Interviewer: The target is an antiterminator Q family protein from Cardiobacterium.

Target sequence: MSDYLDIENLLLRYGRWVRSGDGRVGYPRCAAFAAAIPAVIPDDAVADMADSEGERVGRAMQALKSVNGEAHKALVVRFVYGVTDDTTAGRQFGMGSRGKVWRLRQQGYHWLSGYFCAAEIS

Starting minibinder sequence: SKLLRELLIKIIAAIVQSKDLKEAQKKIDKLEKEANKKIKDKKDKKLAKKIVKEAKTPEFFKDTWNRFFP

Co-folded model of the target and the binder:
């Protein structure tokens, strides 16, 4: 069974991979940021992601960005920056209501599931 | 700490809502002043200062902005 069926877990693993990298996807490399992140975004409950898998998910995320930037934004805010309160995400990042944030996130999930399903077939 | 996480998130939001580096820097200066009033732990104050310094650079602005926009 492909990993597209558990997109939320995949994106949790991806977010951890992004935050742990020393600039491989443009996350800040400043030592102060690195020191602060473990204290404020604990996600030890998820498995590590290999660099090849992180790069593959990164390509999927870039493709999503090109076709639905708002859905991409909702996923980045939640899974890379750890903003799980949809009201806060909507207010802080100009995405509207908590309901709109939720709908954008669902659009992101559905698109990524389709993306990985198509890649698995090919 | 919750206060450092709050500061980091607000800085990212400020950058993506700004037209250019100067506008982002003004917002970040405001956020630093607010954080200095709230953050009491010496280690966290030191980290907050370093975070703000990095966040005001052209490189951080470009990298952060490009993450959200093509």
């Amino acid at each position: 069974m492909s990993d597209y069926l558990d997109i939320e877990n995949l994106l949790l693993r991806y977010g951890r991979w992004v935050r742990s990298g020393d600039g491989r996807v443009g996350y800040p490399r400043c030592a102060a940021f690195a020191a602060a992140i473990p204290a404020v975004i604990p996600d030890d409950a998820v498995a590590d992601m290999a660099d090849s898998e992180g790069e593959r998910v990164g390509r999927a995320m870039q493709a999503l960005k090109s076709v639905n930037g708002e859905a991409h934004k909702a996923l980045v805010v939640r899974f890379v920056y750890g903003v799980t309160d949809d009201t806060t995400a909507g207010r802080q990042f100009g995405m509207g209501s908590r309901g709109k944030v939720w709908r954008l996130r669902q659009q992101g999930y559905h698109w990524l599931s389709g993306y990985f399903c198509a890649a698995e077939i090919s | 700490s919750k206060l450092l996480r709050e500061l980091l998130i607000k800085i990212i939001a400020a950058i993506v809502q700004s037209k250019d580096l100067k506008e982002a820097q003004k917002k970040i200066d405001k956020l630093e002043k607010e954080a200095n009033k709230k953050i009491k732990d010496k280690k966290d104050k030191k980290l907050a200062k370093k975070i703000v310094k990095e966040a005001k650079t052209p490189e951080f602005f470009k990298d952060t902005w490009n993450r959200f926009f093509p």

Designer: Every structure and binding outcome here is computed rather than measured.

Interviewer: What does the binder swap I51M do to affinity for the target?

Designer: It leaves predicted affinity about the same, so the parent sequence, our best so far, stays. I51, in the binder's third helix, rests against the target's A32 and F33. Methionine is also hydrophobic, though longer and more flexible. This design has no reliable pose, so its contacts are uncertain.

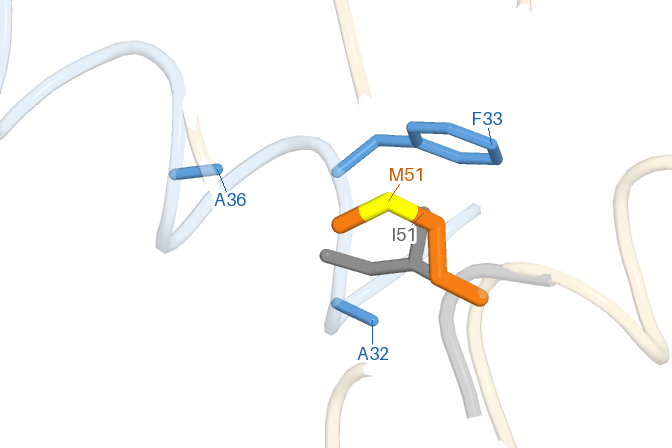
I51M near target A32, F33 and A36, with the old side chain gray, the new one orange and target residues blue. Dashes in these pictures mark polar contacts in a single prediction; some don't hold up in repeat predictions, and the text doesn't count them.

Interviewer: Is D63M an upgrade?

Designer: More of a sidegrade in the predictions, and it is not kept. D63, in the binder's fourth helix, only grazes the target's G26. Methionine removes a negative charge and offers a greasy side chain, but the model cannot place this design with confidence.

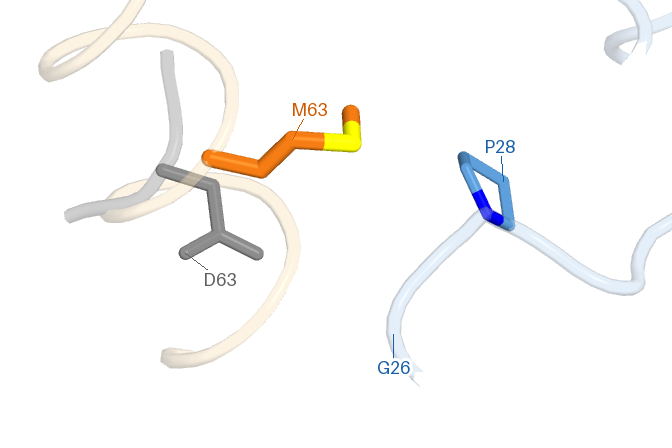
D63M beside target G26 and P28.

Interviewer: Would F68H be preferred over the parent sequence for engaging the target?

Designer: No, the parent is predicted to bind better, and it stays. The binder's F68, in helix 4, nestles among target K73, V76, V77, Y81 and F93. Histidine's placement is uncertain, but a smaller, more polar ring plausibly suits that largely hydrophobic patch less well.

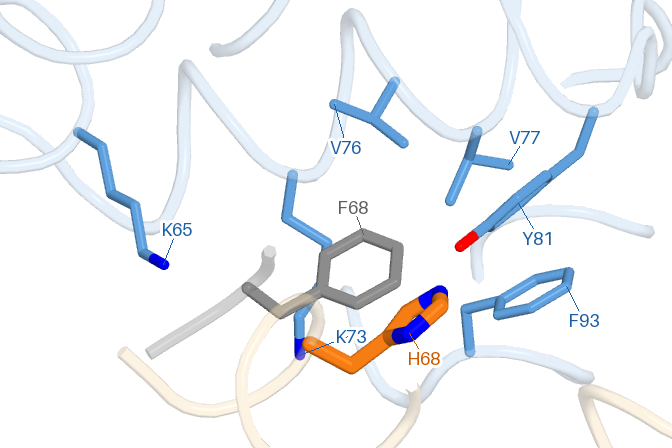
F68H among target K65, K73, V76, V77, Y81 and F93.

Interviewer: Does A13L show enhanced affinity over the parent sequence?

Designer: No, computed affinity is comparable, so alanine stays. The binder's A13, in helix 1, lies against target Q92 and F93. Leucine adds hydrophobic bulk, but without a dependable pose I cannot say where that bulk goes.

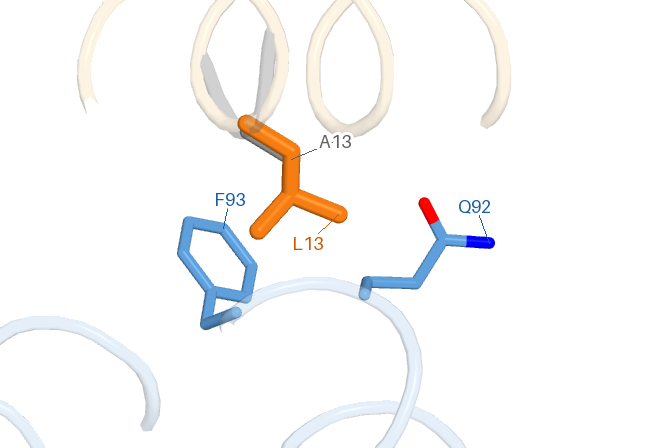
A13L, laid onto the earlier design's pose, beside target Q92 and F93.

Interviewer: Compare A13N with the parent sequence: which binds more tightly?

Designer: The parent does, as modelled, so the swap is dropped. Asparagine puts a polar amide where a methyl group meets target Q92 and F93. Burying an amide without hydrogen-bond partners is costly, which might explain the loss, though this design's pose is unresolved.

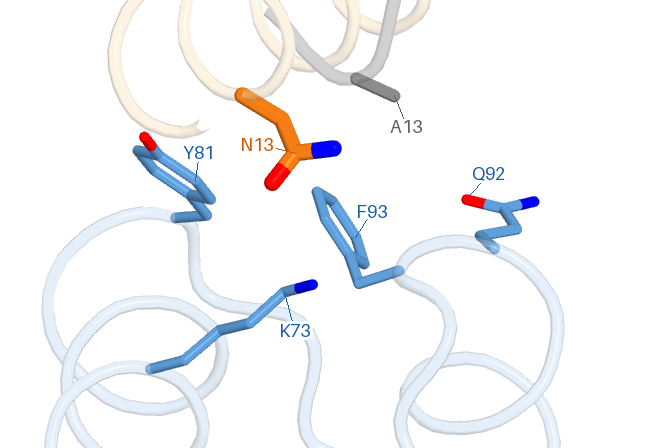
A13N with target K73, Y81, Q92 and F93.

Interviewer: Is D63H an improvement for binding the target?

Designer: No, it is predicted to be on par, and aspartate stays. Histidine offers a ring in place of the acid that brushes target G26, but no trustworthy pose emerges. Since methionine also changes little, this side chain probably contributes little in this parent.

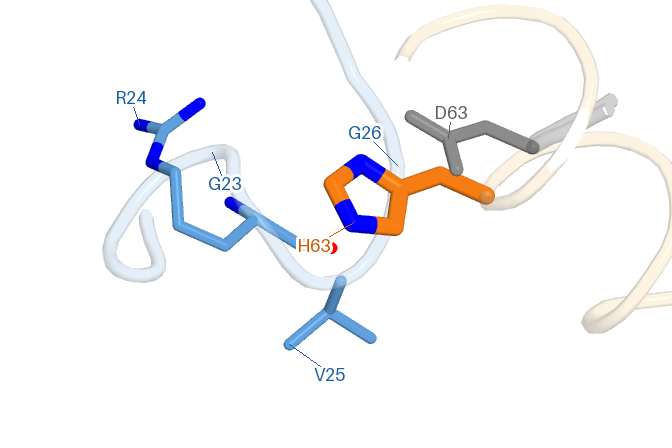
D63H alongside target G23, R24, V25 and G26.

Interviewer: What does K10Q do to affinity?

Designer: It leaves the expected affinity about where it is, so it is not adopted. The binder's K10, in helix 1, hardly reaches target Q92. Glutamine stays polar while dropping the positive charge, and its contacts cannot be assigned reliably.

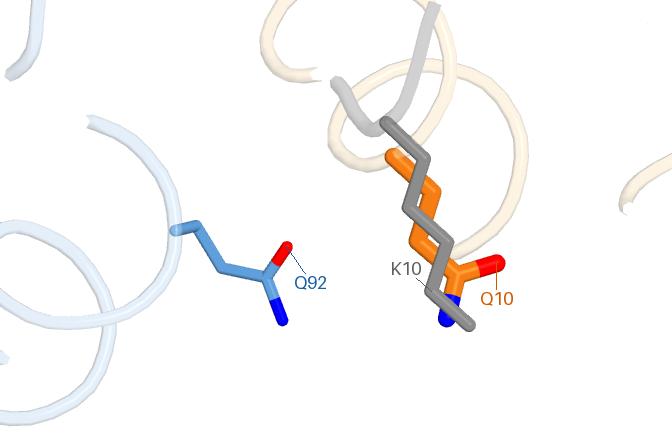
K10Q beside target Q92.

Interviewer: Is Q17N an upgrade?

Designer: Yes, a predicted upgrade, and it joins the parent sequence. The binder's Q17, in helix 1, hydrogen-bonds to the backbone of target Q92, and asparagine keeps that bond with a side chain one carbon shorter. Elsewhere, binder R67 gains packing against target G26. The shorter amide may give up less freedom on binding, or let the binder settle closer.

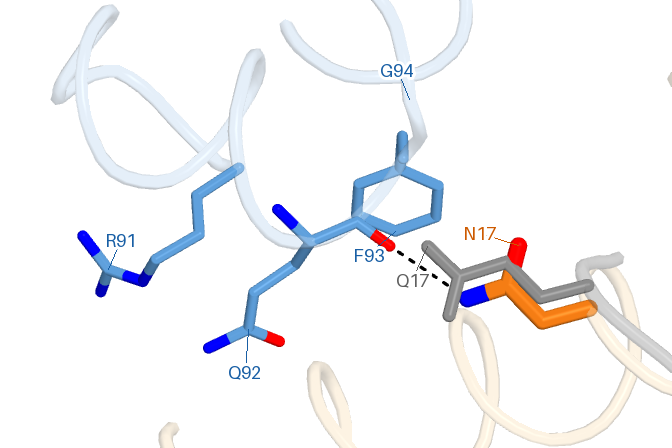
Q17N with target R91, Q92, F93 and G94.

Interviewer: With N17 in place, would K10Q be preferred over the parent sequence?

Designer: No, neither is predicted to bind better, and lysine stays. Both side chains only skim target Q92, which suggests that the charge at this edge of the interface matters little.

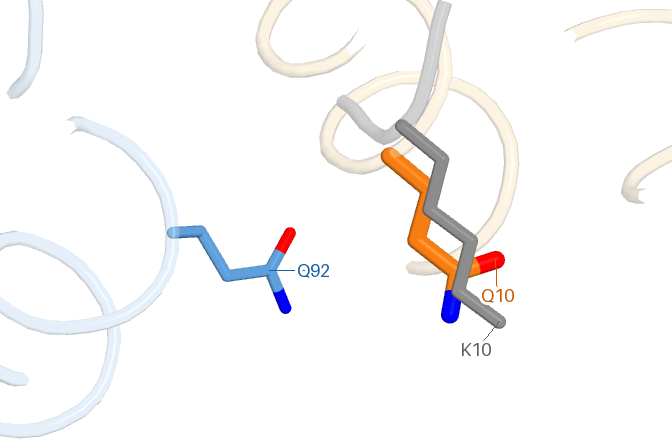
K10Q in the N17 binder, next to target Q92.

Interviewer: Does R67L show enhanced affinity?

Designer: No, modelled affinity is comparable, so the parent is unchanged. The binder's R67, in helix 4, lies against target G26, Y27, V76 and Y81, and hydrogen-bonds to Y81 and the G26 backbone. Leucine keeps only the packing with V76 and Y81, while binder R5 shifts from target V40 to P38. Losing those bonds at no clear cost suggests that hydrophobic contact supplies much of this position's value.

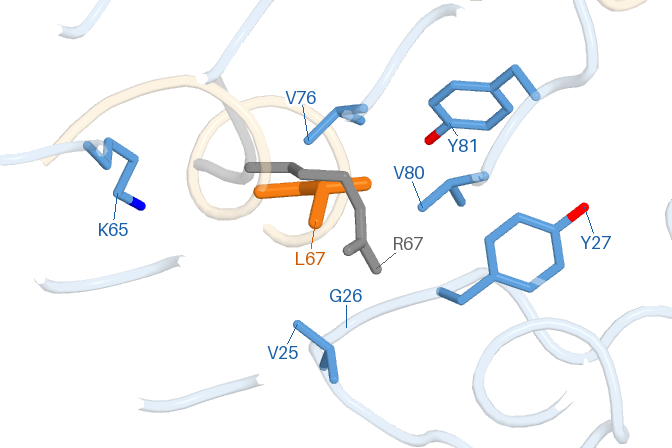
R67L among target G26, Y27, V76, V80 and Y81.

Interviewer: Compare A13L with the parent sequence now that both carry N17: which binds more tightly?

Designer: The parent, by a large predicted margin, so alanine stays against target Q92 and F93. The leucine design again has no credible pose. The same swap is neutral in the starting sequence, so perhaps N17 seats helix 1 in a way that leaves less room for bulk one turn away.

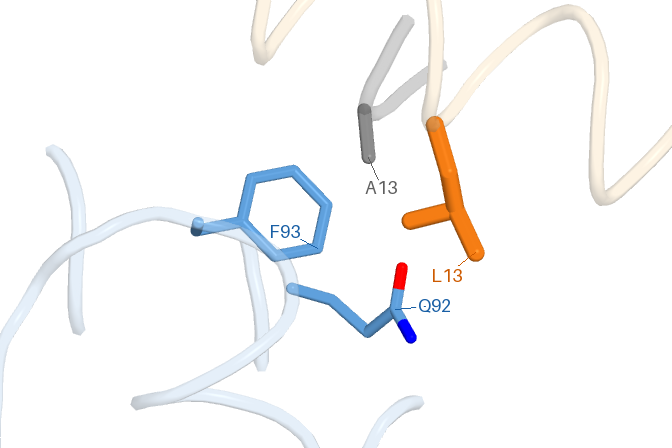
A13L in the N17 binder, beside target Q92 and F93.

Interviewer: Is F68W an improvement over the parent sequence?

Designer: No, it is a predicted step backward, and it is set aside. Phenylalanine fits against target K73, V76, V77, Y81 and F93, whereas the larger tryptophan cannot be placed with any certainty. With histidine also losing ground, I infer that this patch prefers phenylalanine's size and nonpolar ring, and that being aromatic is not enough.

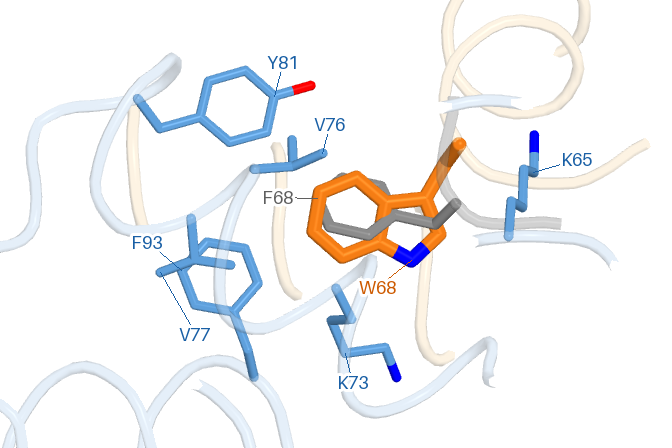
F68W among target K65, K73, V76, V77, Y81 and F93.

Interviewer: What does S1Q do to affinity?

Designer: Next to nothing in the prediction, so serine stays. At the binder's N-terminal tip, S1 grazes target A39, and glutamine grazes A35 instead. Binder R67 also loses its packing with target Y27. Neither residue at the tip seems to engage enough surface to matter.

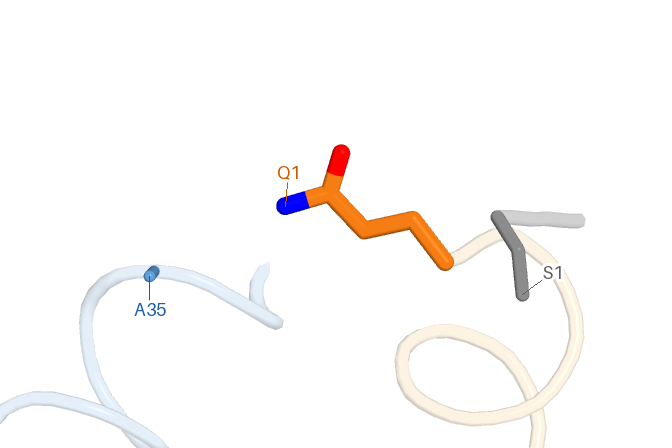
S1Q near target A35.

Interviewer: Is I51M an upgrade on the parent sequence carrying N17?

Designer: Yes, here it is a computed upgrade, and it is carried forward. Isoleucine touches target A32 and F33, while methionine keeps F33 alone, and binder R67 loses both its hydrogen bond and its packing with target G26. Those contacts do not explain the gain. The swap is neutral in the starting sequence, so its benefit appears to depend on N17.

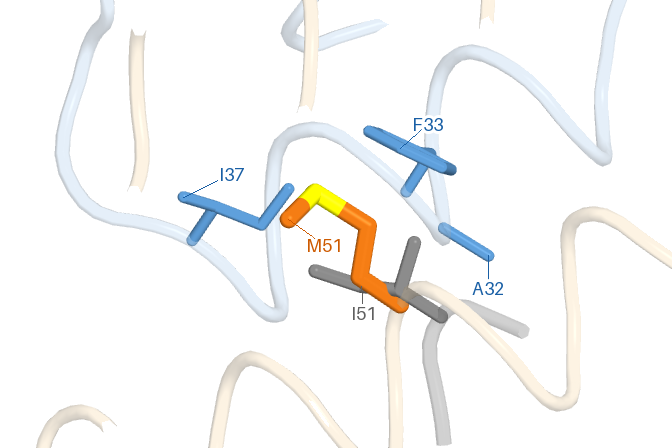
I51M in the N17 binder, with target A32, F33 and I37.

Interviewer: Would R67F be preferred over the parent sequence, now Q17N/I51M?

Designer: Yes, it is predicted to bind far better, and it becomes the new parent. Arginine here contacts target Y27, V76, V80 and Y81. Phenylalanine keeps them all and adds G26 and P28. A broad, flat ring plausibly bridges the target's loop and hydrophobic helix face without burying a charge, whereas leucine, in the earlier parent, reaches only the helix.

The rest of the binder adjusts too. E54 gains a hydrogen bond to the backbone of target A31, F60 meets target C30, and P70 meets target K65. Meanwhile, E54 leaves target F33 and F68 leaves target V77.

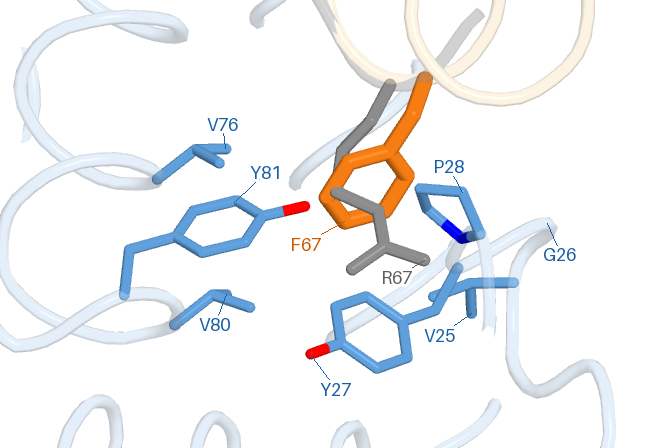
R67F among target G26, Y27, P28, V76, V80 and Y81.

Interviewer: Does E54V show enhanced affinity over that parent?

Designer: No, predicted affinity is greatly diminished, so glutamate stays. The binder's E54, in helix 3, lies against target C30 and hydrogen-bonds to the A31 backbone. Valine touches target F33 instead, and its side chain cannot make that bond. Binder F60 also loses target C30, and binder P70 loses target K65. The glutamate probably anchors this stretch of the target in a way that a greasy contact cannot replace.

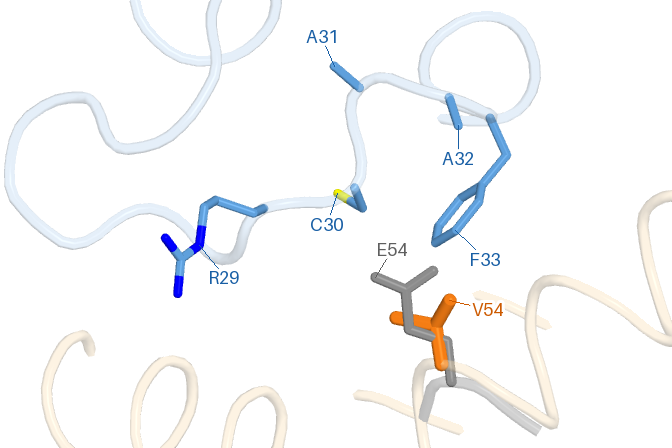
E54V with target R29, C30, A31, A32 and F33.

Interviewer: Which design comes out best overall?

Designer: Q17N/I51M/R67F, which is predicted to bind far better than the start and has a confidently modelled interface.

Final sequence: SKLLRELLIKIIAAIVNSKDLKEAQKKIDKLEKEANKKIKDKKDKKLAKKMVKEAKTPEFFKDTWNFFFP

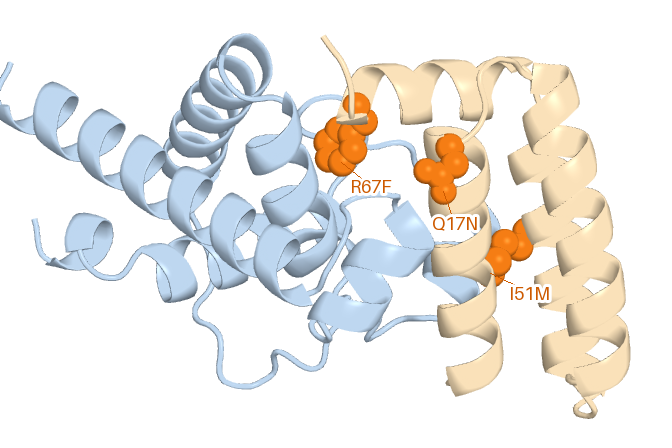
The whole final complex, with the target pale blue, the binder pale orange and the Q17N/I51M/R67F side chains as orange spheres.

Interviewer: What does this target want from a binder?

Designer: The predictions favor a hydrophobic interface held by a few hydrogen bonds. On binder helix 4, they favor phenylalanine at both 67 and 68. F67 spans the target's G26 to P28 loop and V76, V80 and Y81, while F68 meets target K73, V76 and Y81. Nearby, the backbones of binder N66 and F69 hydrogen-bond to target K65.

On binder helix 1, they favor a small alanine at 13 against target Q92 and F93, and a short amide at 17 to reach the Q92 backbone. On helix 3, they favor methionine at 51, which meets target C30 and F33 in the final complex, and glutamate at 54 for the target's A31 backbone. Binder L8 and F60 also cover target F33, and binder I9 and I12 cover target F93, though no swap tests them.

The predictions argue against histidine or tryptophan at binder position 68, asparagine at 13, leucine at 13 once N17 is present, and valine at 54. The swaps at 1, 10 and 63 make little difference. A neutral swap can still deserve another look when the parent changes, since N17 turns I51M into a predicted gain and A13L into a large predicted loss.